Minibinder variants against a Cellulomonas thioredoxin family protein

The target was a thioredoxin family protein from Cellulomonas.

Target sequence: MLEIPGATTGAPIPRVTVVRSPACHLCDSALQTLGRLREVVALDVEVLEIGSEQGARLVAEHRPPMSPLVLLDDAFVSSGKLRVGHLIDLLRERGSDVHLAAVR

Starting binder sequence: MRRLAEKAYKKYKPILPKYAKAGEGEEGLRVLVKLAKKDIPELRKYSDNDLIDALADAWLDDQEKNN

In silico complex, binder last:
């Protein structure tokens, strides 16, 4: 398989990790927001259950006071309510291309 | 609703540390919604999820001010 010319500037696609709880409205809201963001930003969104081995390990590490726990490339972004403006700021600091028209 | 949700948050926020363990945060907010609707009948016309959103905002704002 040949490598595709014209890929990104060599930076890996940012990974957003969401550790969610069962029956969690704030988790559903965060995932809906991330789904909309993926329409305008190249993101790799990984969803982990809080009861899974990796999810539990991340929660033990970051000790979020509320679900969901949201990370960008292992760095803490939010606990509970995802504030998408903060995430966009972090993405732009990394040089990610964020189209302005569709972000909420 | 926002002002009333903030009033309820301030009154009942002492319950939230009991639910601050990983995976329990929203359960605490749902208990707080129940207490708020009992105490402030005007909140009963709003969905639980709308109140959870407003209470989560109040909680996050409170943590930012206290840190």

All structures and binding effects described here were computed, and none was measured.

The first mutant carried D53Q in binder helix 4, where Asp53 lay against target His25 and hydrogen-bonded to it. Predicted affinity was about unchanged, so the starting design remained the baseline. Gln53 kept both interactions, touched target Leu26 and hydrogen-bonded to target Ser29, without evident benefit.

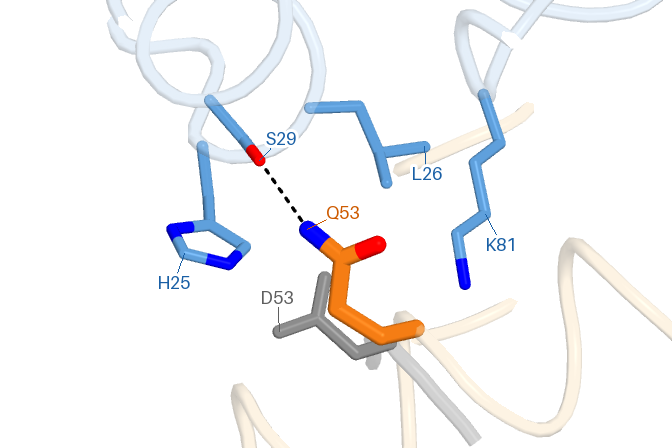
D53Q beside target His25, Leu26, Ser29 and Lys81, with the old side chain gray, the new one orange and target residues blue. Throughout, dashed lines are the polar contacts of just the one model drawn; the description keeps to bonds found in a majority of the models.

E26L replaced Glu26 in binder helix 2, which rested against target Cys24, His25 and Leu26 and hydrogen-bonded to the backbone of the latter two. The mutant ranked far worse and was dropped. It could not be placed reliably on the target, plausibly because a leucine side chain cannot accept hydrogen bonds from backbone amides.

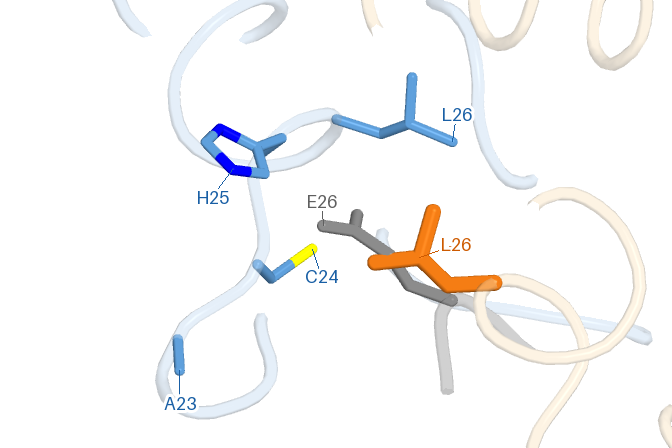
E26L with target Ala23, Cys24, His25 and Leu26.

In binder helix 4, N49D put a negative charge on a residue that touched target His25. Predicted binding stayed much the same, as did the baseline. Asp49 made the same contact, suggesting that either small polar side chain could serve.

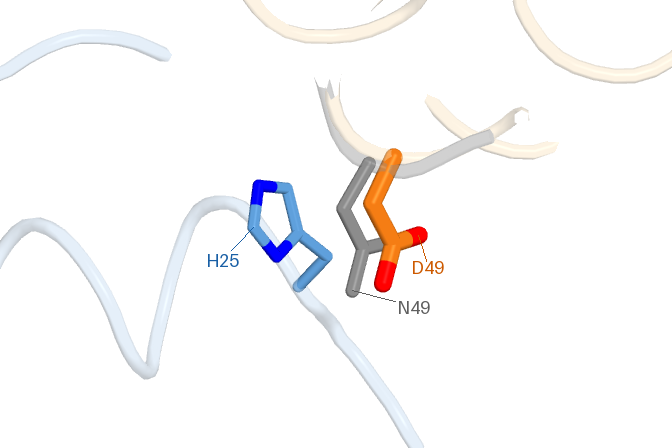
N49D next to target His25.

Binder Arg30, in helix 2, only grazed target Ala23 and His25 before the replacement R30H. The mutant ranked level with the baseline and was not kept. His30 had no lasting target contact, so the arginine's light contacts appeared dispensable.

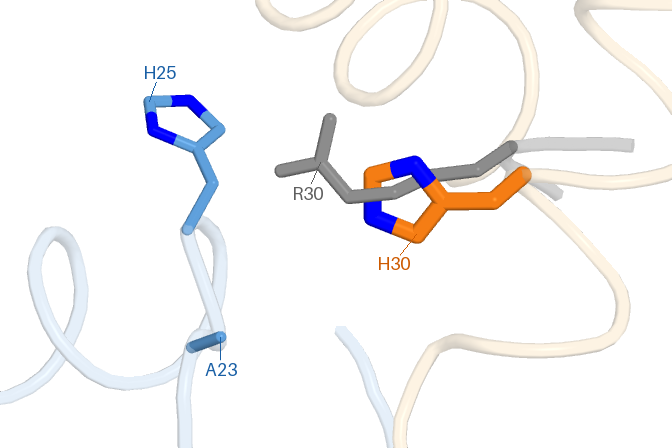
R30H near target Ala23 and His25.

G25I added a branched side chain to binder helix 2, where Gly25 brushed target Pro65 and Met66. Predicted affinity decreased sharply, and glycine was retained. No dependable binding arrangement emerged. There may have been no room for isoleucine so close to the target loop.

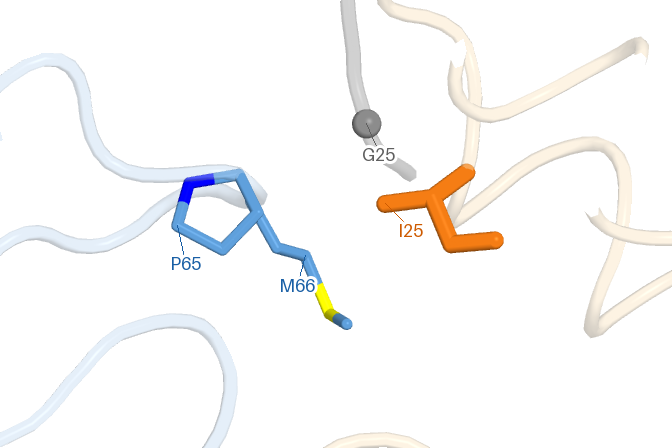
G25I with target Pro65 and Met66.

A22G removed the methyl group of Ala22 in binder helix 1, which marginally touched target Ile50, Val59 and Pro64. The ranking hardly moved, and the baseline stood. Gly22 kept only a faint contact with Ile50, implying that the methyl group had contributed little.

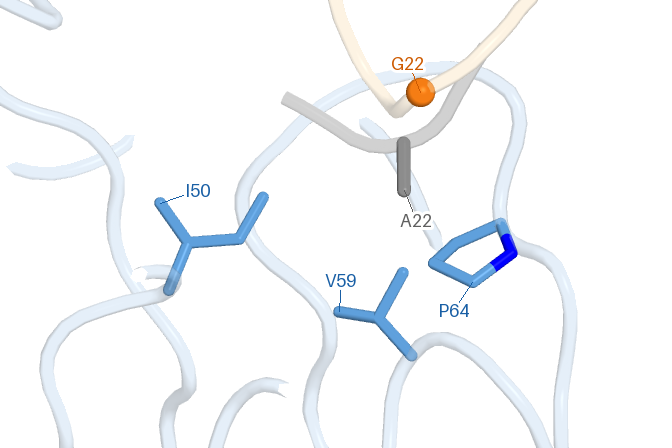
A22G near target Ile50, Val59 and Pro64.

E26V put a small hydrophobic residue in place of the binder glutamate that bonded to the backbone of target His25 and Leu26. This mutant ranked about the same and was not adopted. However, it was modelled in a different pose, with Val26 against target Val41, Leu91 and Arg92. The tie therefore did not show that valine suited the original site.

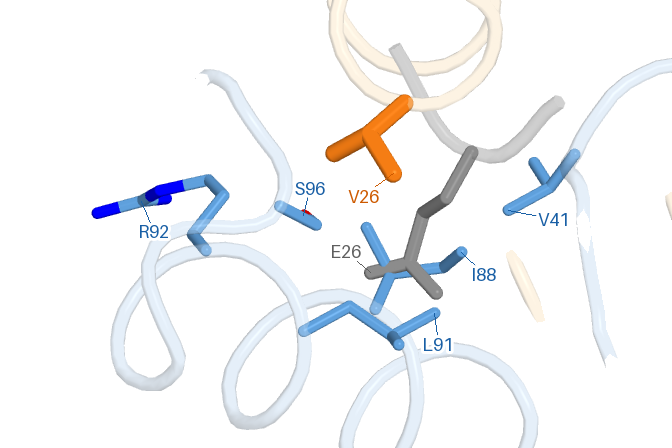
E26V with target Val41, Leu91 and Arg92, the old binder overlaid on the mutant's pose.

With R30W, a bulky aromatic ring replaced the binder arginine at the edge of target Ala23 and His25. Predicted binding was weaker, so Arg30 stayed. The mutant's placement was uncertain, and the arginine's sparse contacts did not explain the loss.

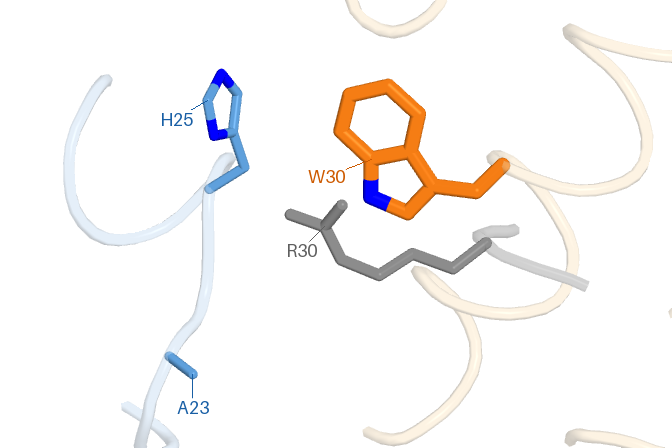
R30W beside target Ala23 and His25.

E26Y exchanged binder Glu26, which sat against target Cys24, His25 and Leu26, for tyrosine. It ranked worse and was set aside. Tyr26 touched Cys24 and Leu26 and bonded to the His25 backbone, but not to that of Leu26. Elsewhere, binder Glu24 gained a main-chain hydrogen bond with target Pro65, while binder Trp59 lost contact with that proline. Fitting in the ring may have shifted the binder unfavorably.

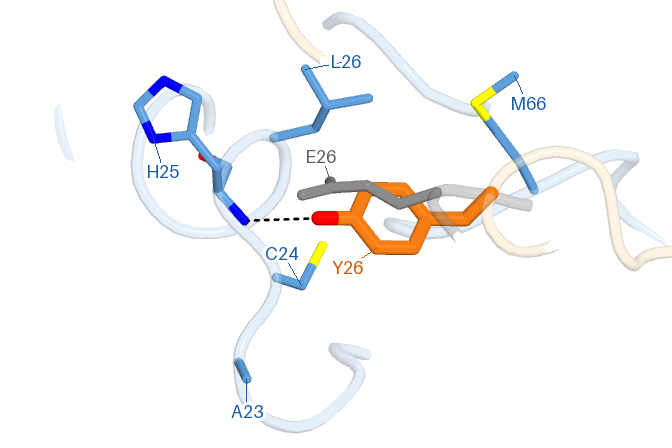
E26Y among target Cys24, His25, Leu26 and Met66.

E26M placed flexible methionine where binder Glu26 had held the backbone of target His25 and Leu26. A large decrease in predicted affinity ruled it out, and the complex had no well-defined pose. As with leucine, the likely cause was the loss of a good hydrogen-bond acceptor.

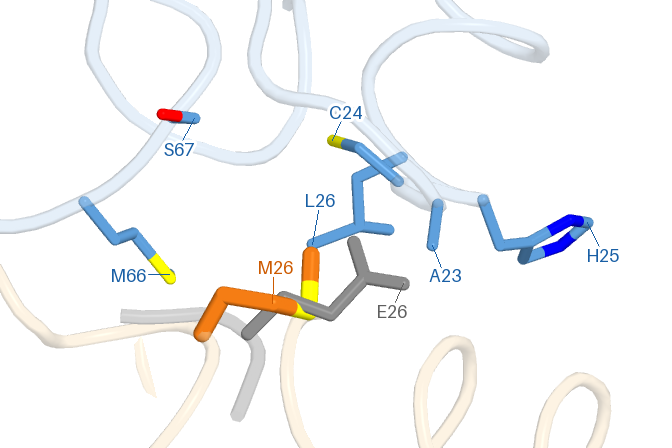
E26M with target Cys24, His25, Leu26 and Met66.

R30D reversed the charge of binder Arg30, a light contact of target Ala23 and His25. The mutant ranked far worse and was discarded. It gave no trustworthy pose to inspect. Since histidine had been tolerated, the new negative charge was the likelier problem, perhaps because it repelled binder Glu26 one helical turn away.

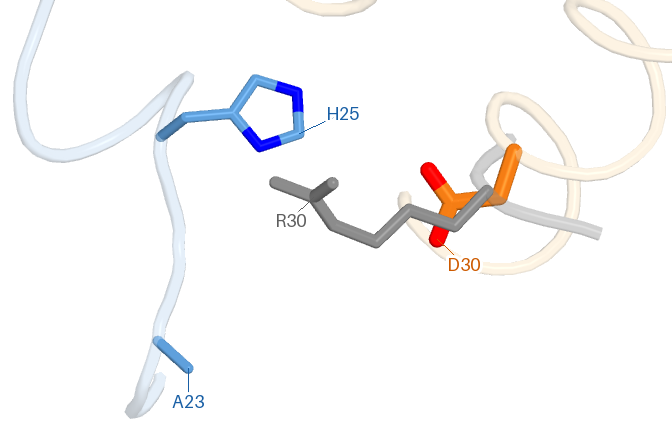
R30D near target Ala23 and His25.

D53Y introduced a large ring at binder Asp53, a hydrogen-bond partner of target His25. Predicted binding was much weaker, and the aspartate stayed. The binder's position became uncertain. Glutamine had fitted here, so tyrosine was probably too bulky or rigid for the space.

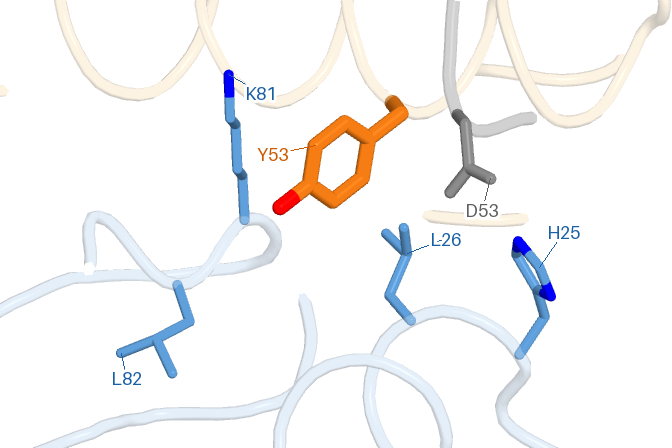
D53Y with target His25, Leu26, Lys81 and Leu82.

Ile52 in binder helix 4 leaned on target Leu26, and I52E made it acidic. Predicted affinity decreased, leaving the baseline as it was. No reliable pose was found, but a carboxylate would presumably pay to shed its water beside a leucine and gain little in return.

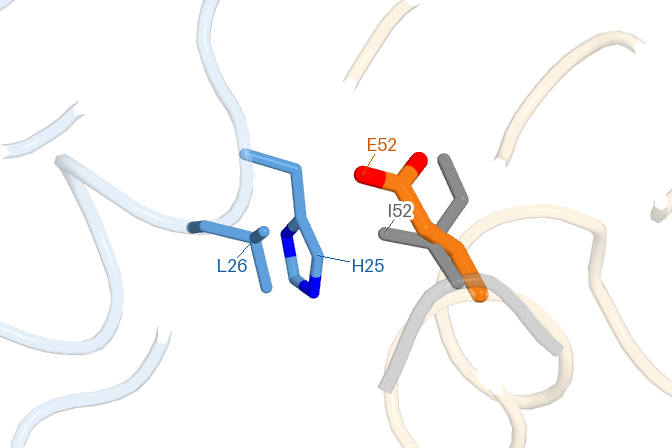
I52E beside target His25 and Leu26.

E26Q swapped the carboxylate of binder Glu26, bonded to the backbone of target His25 and Leu26, for an amide. The mutant ranked about even and was not carried forward. Gln26 kept the contact with target Cys24 and the His25 backbone bond, while binder Arg30 gained a hydrogen bond to the backbone of target Ala23. An acceptor of glutamate's size seemed to matter more than the charge.

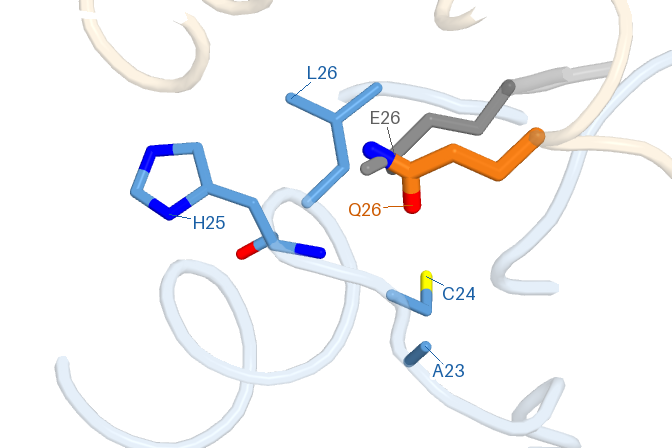
E26Q with target Ala23, Cys24, His25 and Leu26.

L60Q made a polar residue of Leu60 in binder helix 4, which lay against target Lys81 and Arg83. Predicted affinity increased, and this mutant became the baseline. Gln60 kept those contacts, reached target Met66 and Gly80, and hydrogen-bonded to the backbone of target Ser79 and Lys81. Its amide probably helped by satisfying main-chain groups that leucine could not.

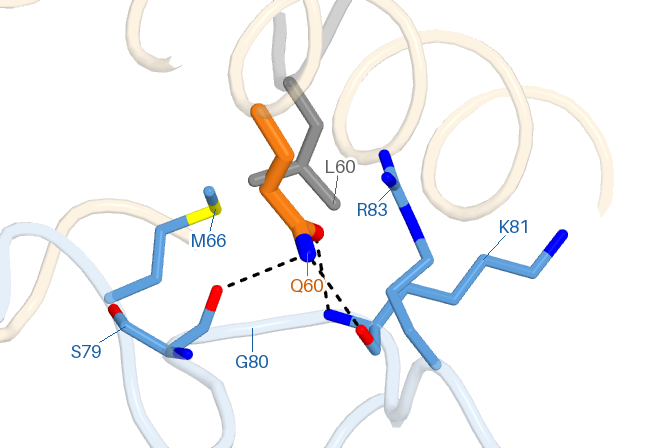
L60Q among target Met66, Ser79, Gly80, Lys81 and Arg83.

On that background, K65R changed a lysine near the end of binder helix 4 that had no persistent target contact. The mutant ranked better and took over as the baseline. Arg65 did not engage the target steadily either, so the contacts left the gain unexplained.

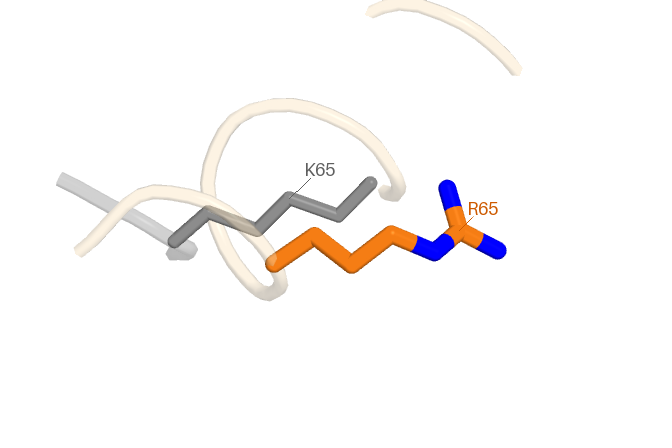
K65R, with no target residue close enough to be drawn.

Q60R replaced binder Gln60, which in the current baseline touched target Met66 and Lys81 and bonded to the Lys81 backbone. Predicted binding was far weaker, and glutamine was kept. Arg60 pressed against target Arg83, bringing like charges together. Binder Asp57 and Asp61 lost their salt bridges to Arg83, and Asp57 also lost its backbone hydrogen bond to it. Repulsion had probably disrupted the surrounding network.

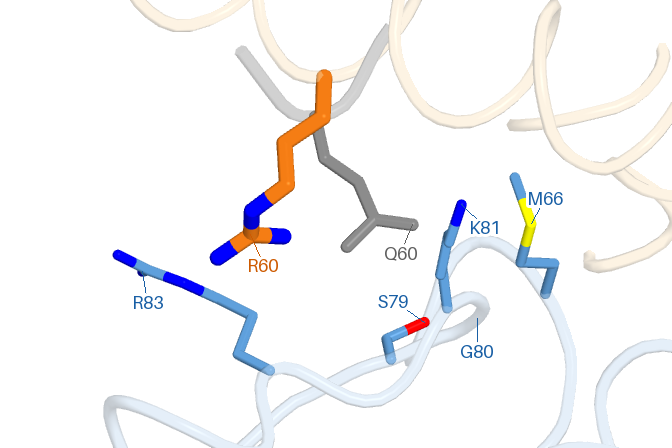
Q60R with target Met66, Ser79, Gly80, Lys81 and Arg83.

E24R reversed the charge of Glu24, a binder loop residue in slight contact with target Pro65. Predicted affinity increased, and the replacement joined the baseline. Arg24 formed a backbone-to-backbone hydrogen bond with Pro65. Because that bond did not involve the side chain, arginine may have acted indirectly, by favoring a suitable loop shape.

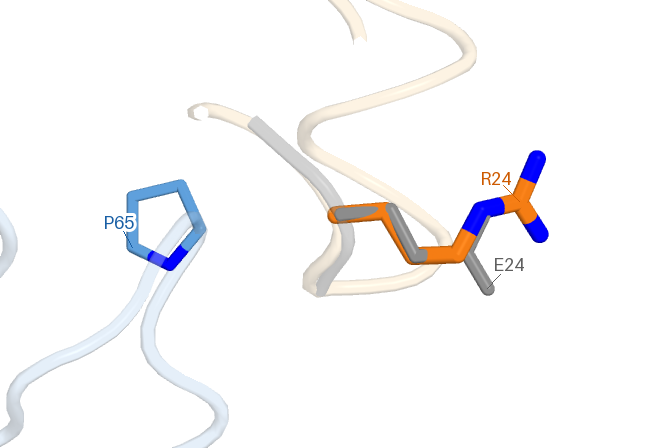
E24R next to target Pro65.

D57N neutralized Asp57 in binder helix 4, which touched target Lys81, formed salt bridges with it and target Arg83, and made a backbone hydrogen bond to Arg83. Predicted binding was essentially unchanged, and the baseline kept aspartate. Asn57 lost the salt bridges but retained the other contacts and added a hydrogen bond to Arg83, which may have compensated.

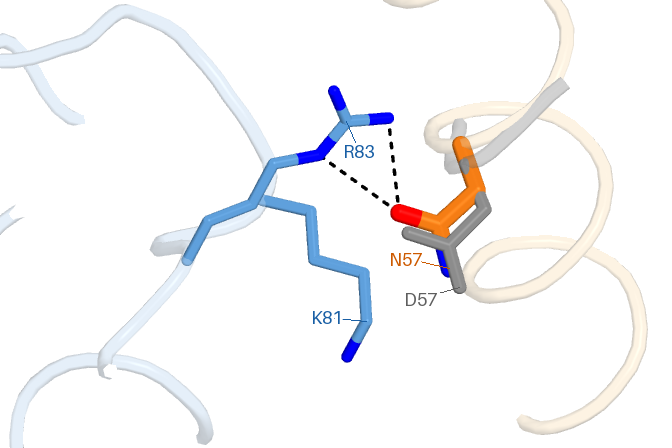
D57N beside target Lys81 and Arg83.

The best design combined L60Q, K65R and E24R. It ranked far better than the start, and its interface was predicted with confidence.

Final binder sequence: MRRLAEKAYKKYKPILPKYAKAGRGEEGLRVLVKLAKKDIPELRKYSDNDLIDALADAWQDDQERNN

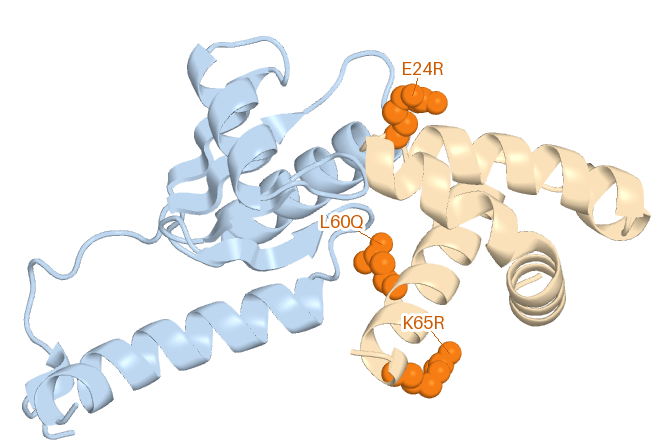
The whole final complex, with the target pale blue, the binder pale orange and the side chains from E24R, L60Q and K65R as orange spheres.

Around target Cys24, His25 and Leu26, the predictions favored a slim hydrogen-bond acceptor at binder position 26, either glutamate or glutamine, to engage the backbone. Binder Ile52 and Ala56 gave target Leu26 a hydrophobic surface, and modest polar side chains at binder positions 49 and 53 suited target His25. At target Pro65 and Met66, the favored design made main-chain bonds to the proline through Arg24 and Gly25, with binder Ala20 against the proline and Trp59 against the methionine. At target Lys81 and Arg83, it used Gln60 to bind the lysine's backbone, and Asp57, Asp61 and Glu64 to form salt bridges, although asparagine served about as well at 57. Binder Arg65 was also favored, for no clear structural reason.

The predictions argued against leucine, methionine or tyrosine at binder position 26, and valine there changed the pose. They also disfavored isoleucine at 25, tryptophan or aspartate at 30, glutamate at 52, tyrosine at 53, and a positive charge at 60 next to target Arg83.